# Editing an antibody against a bacterial DUF4242 protein

A tryptophan on a helix, with a phenylalanine and acidic residues nearby, is the most distinctive feature of this site on a bacterial DUF4242 domain-containing protein. The binder is an antibody Fv. Every structure and every effect on binding described here is computed, and none is measured.

Target sequence: MARVIVERAFDQPASFADIQAREDQFAWCLEQHRVKFIRSYFSKDRRRMICEYEAPDAETVREVQRTASMPFERIWTAEAFEWE

Starting antibody: VH: QVQLVESGPGLVQPSQSLSITCTVSGFSLSNYLIHWVRQSPGKGLEWLGVIGLQGFTFYNAAFISRLSITKDNSKSQVFFKMNSLQPNDTAVYYCDRMGGQNLSGVYWGQGTLVTVSA VL: DVLMTQSPLSLPVSLGDQASISCRSSQTLKYGFRRNFLEWYLQKPGQSPKLLIYKASALAYGVPDRFSGSGSGTDFTLKISRVEAEDLGVYYCFQIMFVPFTFGGGTKLEIK

The predicted pose of the binder on its target:
């Protein structure tokens, strides 16, 4: 399992509630592919979003995003670091 | 007005293929999932598969070897094909809409009866 | 496959009665804290199924508030506060969490 980052951009301000509703419709797809949503950072102008997932790899997350028709710019594997 | 209409052959001989066309109106296929479900006296309601917004499919494993779902967004049509039909495949076959926000509703077609002669 | 078990199979009522239908799944349908991917449908004779409840307890658009859904995890209940003639038919629960998606066997709501 790896930490995977999804970068999103929206042409018009987006609603978090609408994005969550889309995710709900595809919850079975995330479960099927062992992809777990961790958290999001959503810009104040609602036009840029960073989503964090736990998943087998970045390609698996990319497949799920395409199936759900969720917009993304980039998807990449990350390592998390915490200040001690 | 949202509508789904199944068009199928009615009668199919054993070992033949079934093709059903689901024609939709009132919405874009690029925005909604389309599921296929059948209903028979012996097995009740059975989910067969789903086609996603970009054409990705998931099938019930019991049918995956003989089932193919495709679509043409520009024609507002979803195509269901199942091979090697037997008498126990006699059922009413439905297409239904899932996708987008559930607040816009879930819609089923009227269904099409497919009879496989014994 | 997730087994969906409904009870009772037949529920005879008089108009105006309360009705209660149970659905049990062989695996939890709970996703995260509050979301349960369980739906309720009504199929009237000669018609296709129509959605009543989604996420275990949310009323679908246009469904009268005499219908309510409750439960979480593996145990779910549909209630009708006062049965009307238009409510008669077969009720199905349906899970949309695990592929293949599966229906319960149905509960026929009918006049005594």
């Amino acid at each position: 399992m790896a930490r995977v980052i999804v970068e999103r951009a929206f042409d018009q301000p987006a609603s978090f509630a609408d994005i969550q509703a889309r995710e709900d419709q595809f919850a079975w797809c995330l479960e099927q592919h062992r992809v777990k949503f961790i958290r999001s950072y959503f810009s104040k102008d609602r036009r840029r979003m960073i989503c964090e997932y736990e998943a087998p790899d970045a390609e698996t997350v990319r497949e799920v995003q395409r199936t759900a028709s969720m917009p993304f710019e980039r998807i990449w594997t990350a390592e998390a670091f915490e200040w001690e | 007005q949202v509508q789904l209409v199944e068009s199928g052959p009615g009668l199919v001989q054993p070992s033949q293929s079934l093709s059903i066309t689901c024609t939709v109106s009132g919405f874009s296929l690029s925005n909604y999932l389309i599921h296929w479900v059948r209903q028979s006296p012996g097995k009740g309601l059975e989910w067969l598969g789903v086609i996603g917004l970009q054409g990705f499919t998931f099938y019930n494993a019991a049918f995956i070897s003989r089932l193919s779902i495709t679509k043409d967004n520009s024609k507002s049509q979803v195509f269901f094909k199942m091979n090697s039909l037997q008498p126990n495949d006699t059922a009413v076959y439905y297409c239904d809409r899932m996708g987008g926000q559930n607040l816009s509703g879930v819609y089923w077609g009227q269904g099409t009866l497919v009879t496989v002669s014994a | 496959d997730v087994l969906m078990t409904q009870s009772p199979l037949s529920l005879p009522v008089s108009l105006g009665d309360q009705a209660s239908i149970s659905c049990r799944s062989s695996q939890t349908l709970k996703y995260g804290f509050r979301r349960n991917f369980l739906e309720w449908y009504l199929q009237k004779p000669g018609q296709s199924p129509k959605l009543l409840i989604y996420k275990a307890s949310a009323l679908a658009y246009g469904v009268p508030d005499r219908f309510s859904g409750s439960g979480s995890g593996t145990d779910f209940t549909l209630k009708i506060s006062r049965v009307e003639a238009e409510d008669l038919g077969v009720y199905y629960c349906f899970q949309i969490m695990f592929v293949p998606f599966t229906f319960g066997g149905g509960t026929k709501l009918e006049i005594k």

Numbering runs sequentially along each chain rather than following an antibody scheme. Antibody residues carry the prefix VH or VL, and unprefixed residues belong to the target. Each variant is made from the best design so far, called the parent.

In the starting model, that tryptophan, W28, lies against VH V50, VH F58, VL V99 and VL F101. Target F26 meets VH L33 and VH L53, while target D24 forms salt bridges with VL R35 and VL K55.

## 1. VL K55D

Checked in silico, VL K55D looks like a downgrade in predicted binding. The parent's lysine in CDR-L2 pairs with target D24, and the variant cannot be placed reliably on the target. Aspartate probably turns an attraction into a repulsion between like charges. The lysine stays.

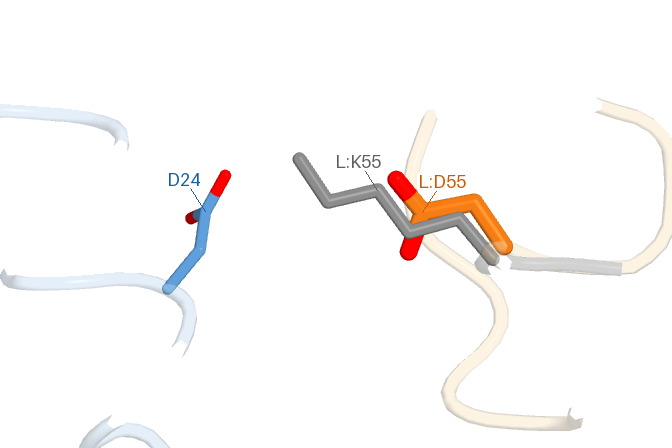
VL K55D is overlaid on the parent's pose beside target D24, with the old side chain gray, the new one orange and the target residue blue. In every panel, a dashed line is a polar contact in that particular model; the text counts only contacts that most of the models share.

## 2. VH L53A and VL F98W

With VH L53A and VL F98W, predicted binding comes out weaker than for the parent. The CDR-H2 leucine rests against F26 and the CDR-L3 phenylalanine against E31. Alanine offers less hydrophobic surface and tryptophan needs more room, but without a trustworthy pose either could be responsible. Neither is kept.

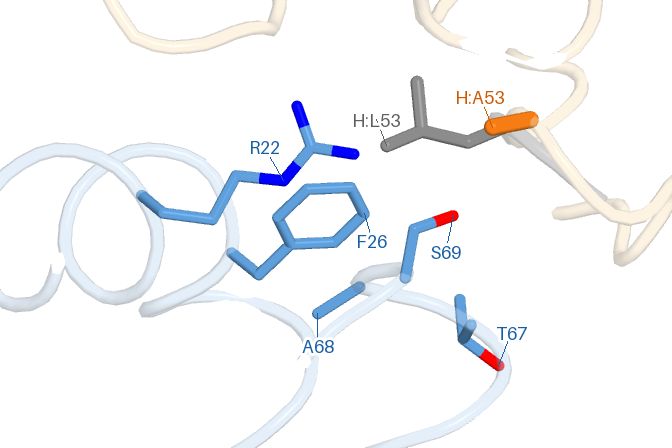
VH L53A is shown with target R22, F26, T67 and S69.

## 3. VH F58L, VL Y31W and VL F98W

Predicted affinity following VH F58L, VL Y31W and VL F98W turns out lower. Leucine removes an aromatic ring from beside W28, Q32 and H33, while the tryptophans add bulk near L30 and E31. The binding mode becomes uncertain, so lost packing and crowding both remain possible causes. The parent stands.

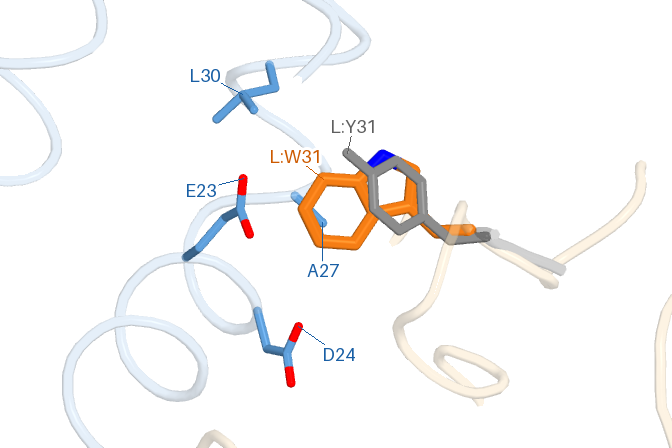
VL Y31W is laid onto the parent's pose near target D24, A27 and L30.

## 4. VL G32P

VL G32P looks like an upgrade in computed binding. Neither glycine nor proline at this CDR-L1 position holds a steady contact, but the neighbors gain some: VL Y31 with A27, VL F33 with target F37, and VL R35 with Q20. Proline restricts the backbone and may hold the loop in a shape that suits the target. This variant becomes the parent.

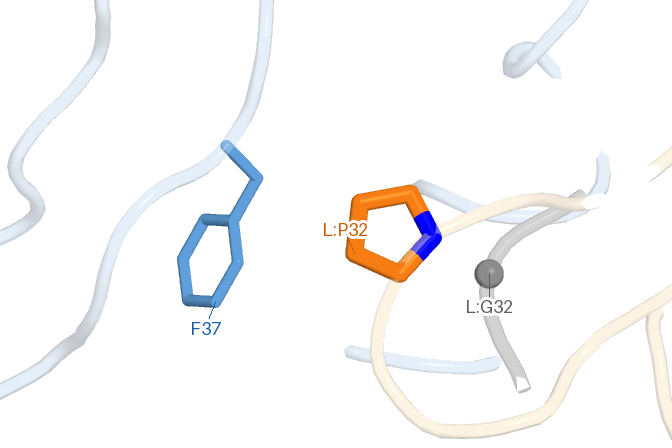
VL G32P is shown with target F37.

## 5. VH F58V and VL F37E

With VH F58V and VL F37E, predicted binding comes out far weaker, and no dependable pose emerges. Valine shortens the side chain that meets W28. Glutamate replaces a CDR-L1 ring lying against D24 and A27, plausibly adding charge repulsion to lost packing. Both edits are dropped.

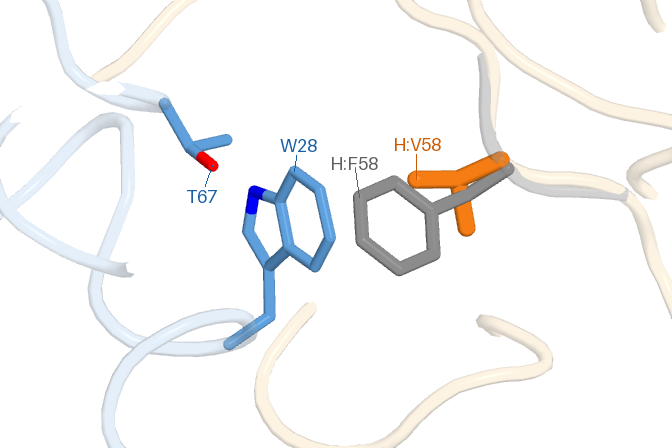
VH F58V is overlaid on the parent's pose with target W28 and T67.

## 6. VH F58Y, VH G100N, VL K30Q and VL M97L

Modelled affinity following VH F58Y, VH G100N, VL K30Q and VL M97L turns out higher. Tyrosine keeps a ring against W28, and the CDR-H3 asparagine reaches Q25, where glycine has no lasting contact. Leucine keeps methionine's contact with E31 and adds A27, while VL position 30 stays out of steady contact.

Elsewhere, VH L103 meets A21, and VL Y31 settles against L30 and hydrogen-bonds to the V35 backbone. Broader coverage may explain the gain, though no single edit can claim it. All four are carried forward.

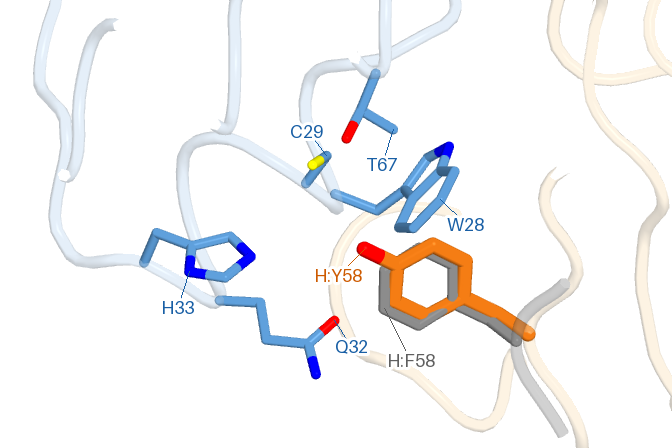
VH F58Y is shown among target W28, Q32, H33 and T67.

## 7. VH Y58I, VH N100D and VL Y31D

In silico, VH Y58I, VH N100D and VL Y31D look like a large downgrade in predicted binding. They remove rings from beside W28 and from the A27 and L30 patch, and place an acid by Q25. The resulting pose is unreliable, but added negative charge seems ill suited to a helix bearing D24 and E31. The parent is retained.

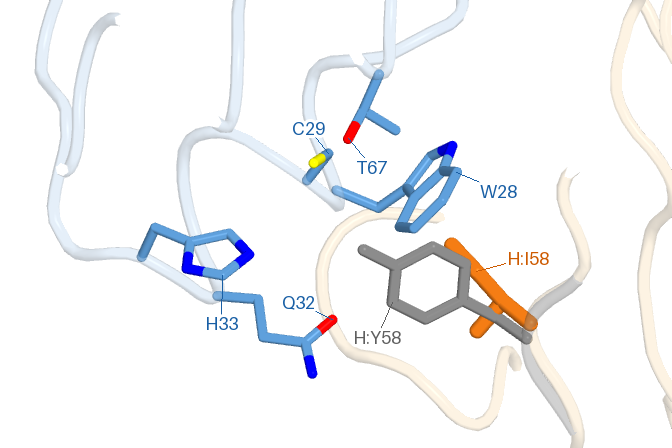
VH Y58I is laid onto the parent's pose by target W28, Q32 and H33.

## 8. VH L53T, VH G99L, VL F98Y and VL F101V

With VH L53T, VH G99L, VL F98Y and VL F101V, computed binding comes out far weaker. Side chains facing F26 and W28 shrink, a glycine close to Q25 becomes bulky, and the ring at E31 gains a hydroxyl. Lost packing or crowding could explain the absence of a well-defined complex. None is kept.

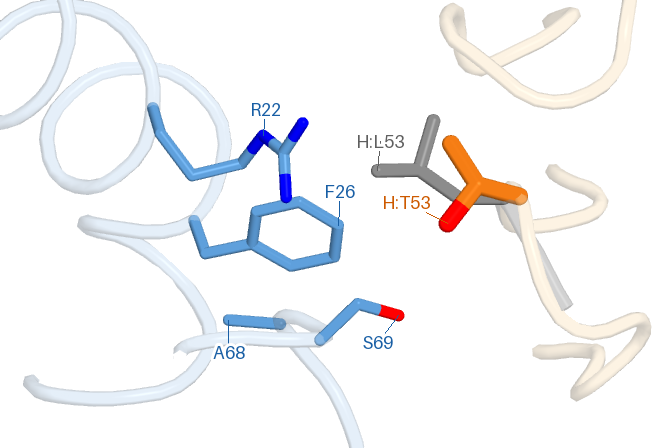
VH L53T is overlaid on the parent's pose near target R22, F26 and S69.

## 9. VH F56W and VL F37T

Predicted affinity following VH F56W and VL F37T turns out far lower. The CDR-H2 ring against T67 grows, the CDR-L1 ring against D24 and A27 disappears, and the antibody's placement becomes doubtful. The parallel with variant 5 suggests that VL F37 matters, although neither variant isolates it. The parent stays.

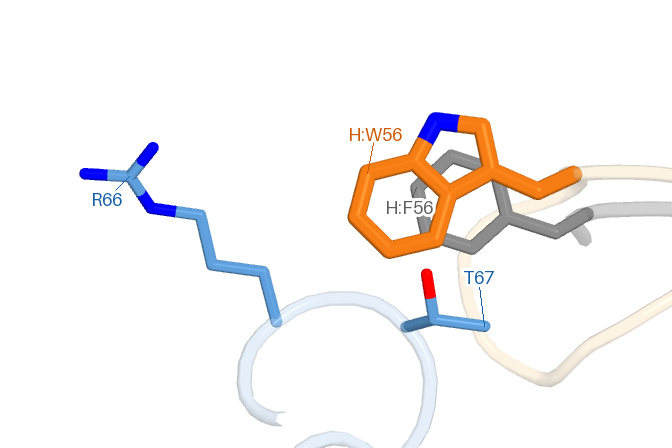
VH F56W is shown beside target R66 and T67.

## 10. VH Y58W and VH G99S

VH Y58W with VH G99S looks like a downgrade in modelled binding. Tryptophan still meets W28 and also reaches T67, while serine, like glycine, only grazes Q25. However, VH L103 loses A21 and VL F33 loses K36, so a local gain may come at the cost of fit elsewhere. Both edits are discarded.

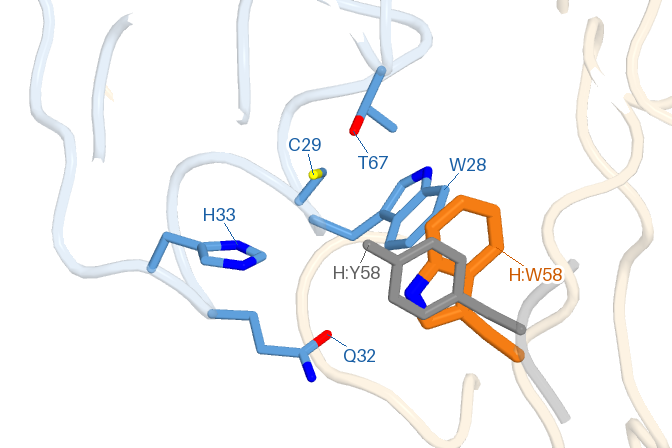
VH Y58W is shown with target W28, Q32, H33 and T67.

## 11. VH N100Y, VH Q101L, VH L103Y and VL Y31W

With VH N100Y, VH Q101L, VH L103Y and VL Y31W, predicted binding comes out weaker. The parent's CDR-H3 residues contact Q25, D24 and A21, whereas their replacements at most brush the target. VL W31 keeps A27 and L30 but loses K36 and the V35 hydrogen bond, and its neighbors also shed contacts. Both loops appear to fit less closely, and the parent remains.

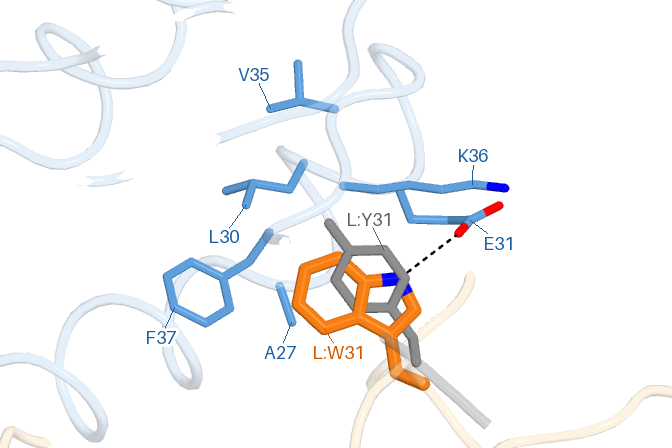
VL Y31W is shown with target A27, L30, V35 and K36.

## 12. VH F56S, VH Y58T, VL Y31W and VL L97N

Computed affinity following VH F56S, VH Y58T, VL Y31W and VL L97N turns out far lower. Small polar side chains replace those covering T67, W28, A27 and E31, and the ring by L30 grows. No credible pose remains, perhaps because so much nonpolar surface goes at once. The variant is set aside.

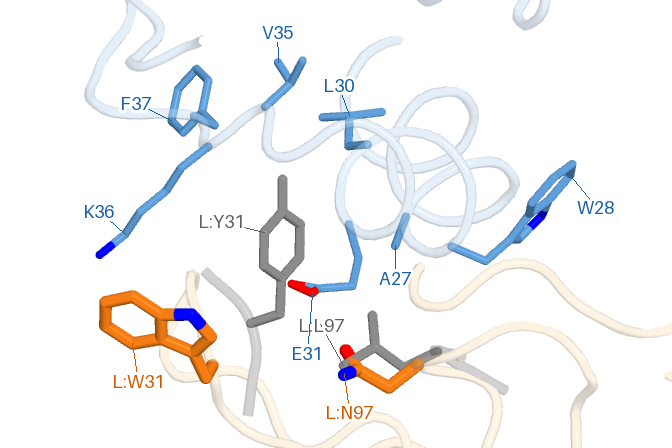
VL Y31W and VL L97N are laid onto the parent's pose near target A27, W28, L30 and E31.

## 13. VH L33I and VH F56K

Checked in silico, VH L33I with VH F56K looks like a predicted downgrade. In CDR-H1, isoleucine keeps F26 and trades Q25 for W28. Lysine gives up T67 for a salt bridge with E63, and VH Y58 gains a hydrogen bond to H33. These gains may be outweighed as VH L103 leaves A21 and VL P32 leaves target K36 and F37. Neither edit is kept.

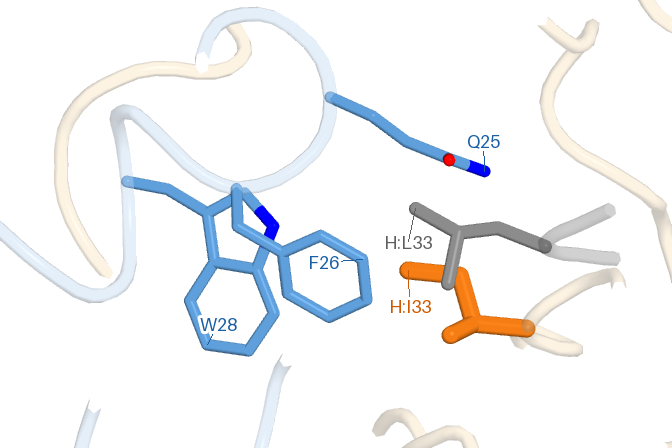
VH L33I is shown with target Q25, F26 and W28.

## 14. VH G52P and VL Y31S

With VH G52P and VL Y31S, predicted binding comes out stronger than for the parent. The CDR-H2 proline gains a contact with T67, while serine gives up all the tyrosine's steady contacts. VH V50 now meets W28, VH Q54 reaches R66 and VH Y58 hydrogen-bonds to H33. In exchange, VH L33 loses Q25, VH L53 loses F26 and VH F56 loses T67.

The contacts alone do not explain the gain, though a stiffer CDR-H2 might. Both edits enter the parent.

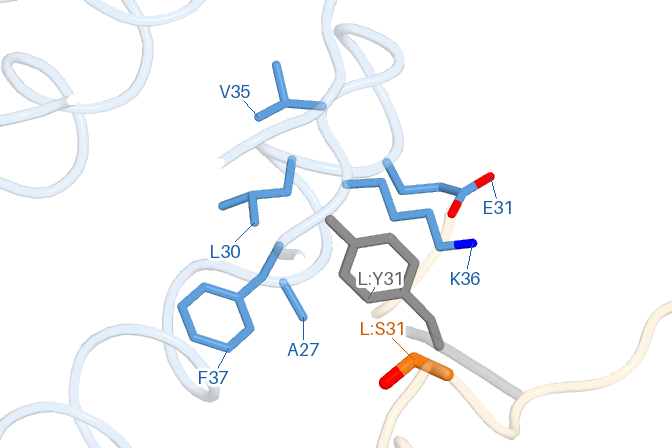
VL Y31S is shown with target A27, L30, V35 and K36.

## 15. VH P52G, VH F56S, VL F37K and VL L97T

Modelled affinity following VH P52G, VH F56S, VL F37K and VL L97T turns out far lower. The edits remove the proline at T67, a ring near E63, the ring at D24 and the leucine at A27, leaving the pose unresolved. Lysine could complement D24, but it does not rescue this combination. The parent is unchanged.

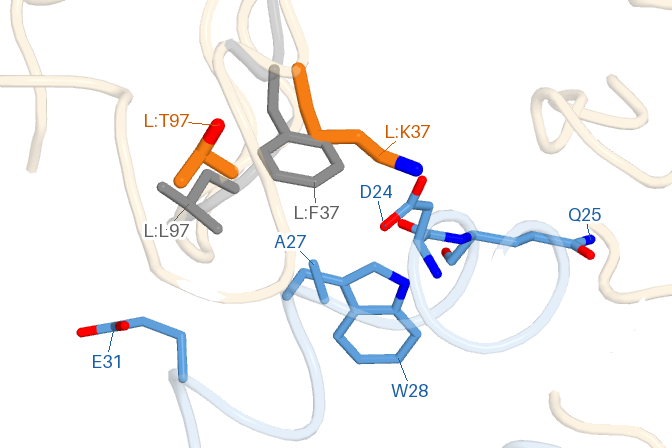
VL F37K and VL L97T are overlaid on the parent's pose by target D24, A27 and E31.

## 16. VH G55T and VH Y58N

VH G55T with VH Y58N looks like a downgrade in computed binding. Threonine adds a hydrogen bond to T67, and asparagine still touches W28 but bonds to Q32 instead of H33. VH L53 regains F26, while VH Q54 loses R66 and the VH G99 backbone loses its bond to Q25. The new polar contacts may not compensate for the missing ring. Both edits are dropped.

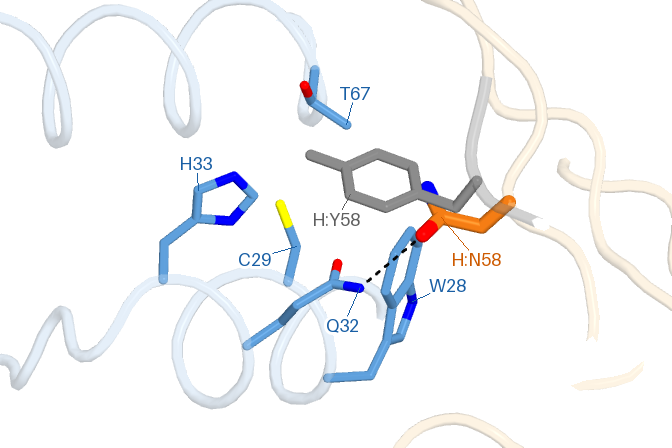
VH Y58N is shown with target W28, Q32 and H33.

## 17. VH F56M

With VH F56M, predicted binding comes out about equal to the parent's. The phenylalanine now only skims E63, and methionine finds no steady partner, which suggests that the ring contributes little in this parent. The VH G99 backbone bond to Q25 is lost without evident cost. The parent stays.

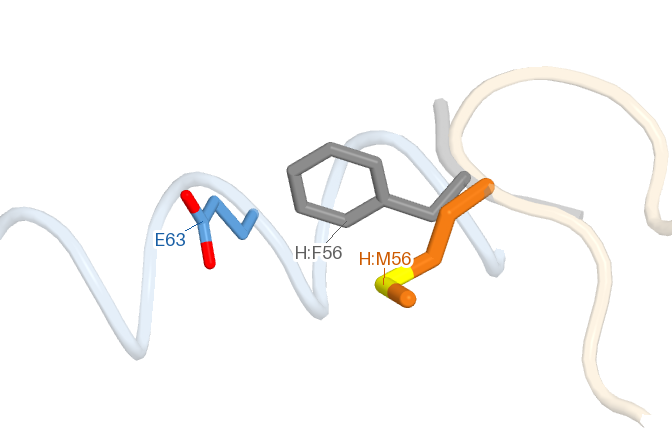
VH F56M is shown with target E63.

## 18. VH N31S, VH L53P and VH F56P

Predicted affinity following VH N31S, VH L53P and VH F56P turns out higher. VH position 31, in CDR-H1, has no stable contact before or after. VH P53 trades leucine's packing against S69 for light contact with F26, T67 and S69, and VH P56 brushes T67 rather than E63. VL V99 gains Q32 as VH Q54 loses R66. These modest shifts leave the gain unexplained, although the prolines may further preorganize CDR-H2. All three edits are kept.

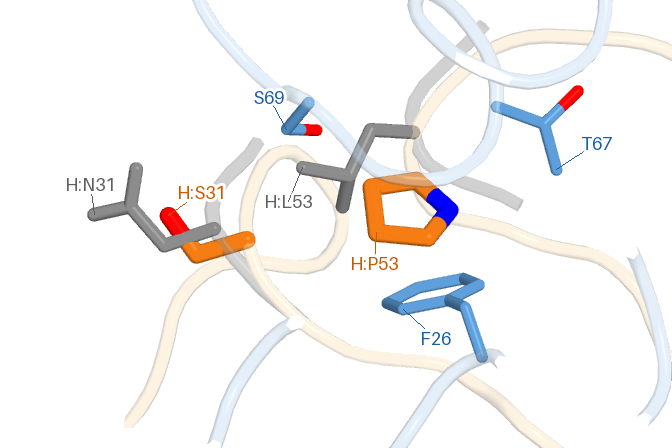
VH L53P and VH N31S are shown with target F26, T67 and S69.

## The resulting design

Variant 18 is the best overall, with a confidently modelled interface and far better predicted binding than the start. It carries N31S, G52P, L53P, F56P, F58Y and G100N in VH, and K30Q, Y31S, G32P and M97L in VL.

Final antibody: VH: QVQLVESGPGLVQPSQSLSITCTVSGFSLSSYLIHWVRQSPGKGLEWLGVIPPQGPTYYNAAFISRLSITKDNSKSQVFFKMNSLQPNDTAVYYCDRMGNQNLSGVYWGQGTLVTVSA VL: DVLMTQSPLSLPVSLGDQASISCRSSQTLQSPFRRNFLEWYLQKPGQSPKLLIYKASALAYGVPDRFSGSGSGTDFTLKISRVEAEDLGVYYCFQILFVPFTFGGGTKLEIK

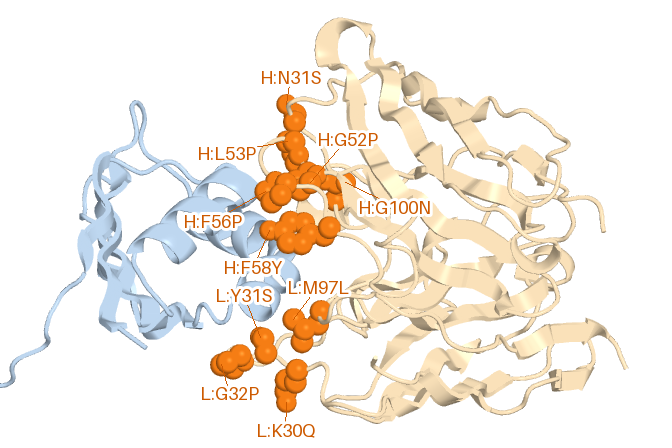
The final complex shows the target in pale blue and the antibody in pale orange, with side chains that differ from the start as orange spheres.

## What this target wants from a binder

The predictions favor a hydrophobic pocket for target W28, built from VH V50, VH Y58, VL V99 and VL F101. Tyrosine seems to suit VH position 58 because it both covers W28 and can hydrogen-bond to H33. Every variant with a nonaromatic residue or tryptophan there fares worse, although each also carries other edits.

At target D24, they favor positive charges at VL R35 and VL K55, with the ring of VL F37 alongside. Nonpolar side chains at VH L33, VL L97 and VL F98 cover F26, A27 and E31, while the amides of VH N100 and VH Q54 hydrogen-bond to Q25 and S69.

They also favor proline at VL position 32 and, less certainly because those edits never come alone, at VH positions 52, 53 and 56. They argue against placing acids near D24, stripping the rings beside W28 and D24, and loading CDR-H3 with bulky side chains. A new salt bridge or hydrogen bond is best judged together with whatever the rest of the interface gives up.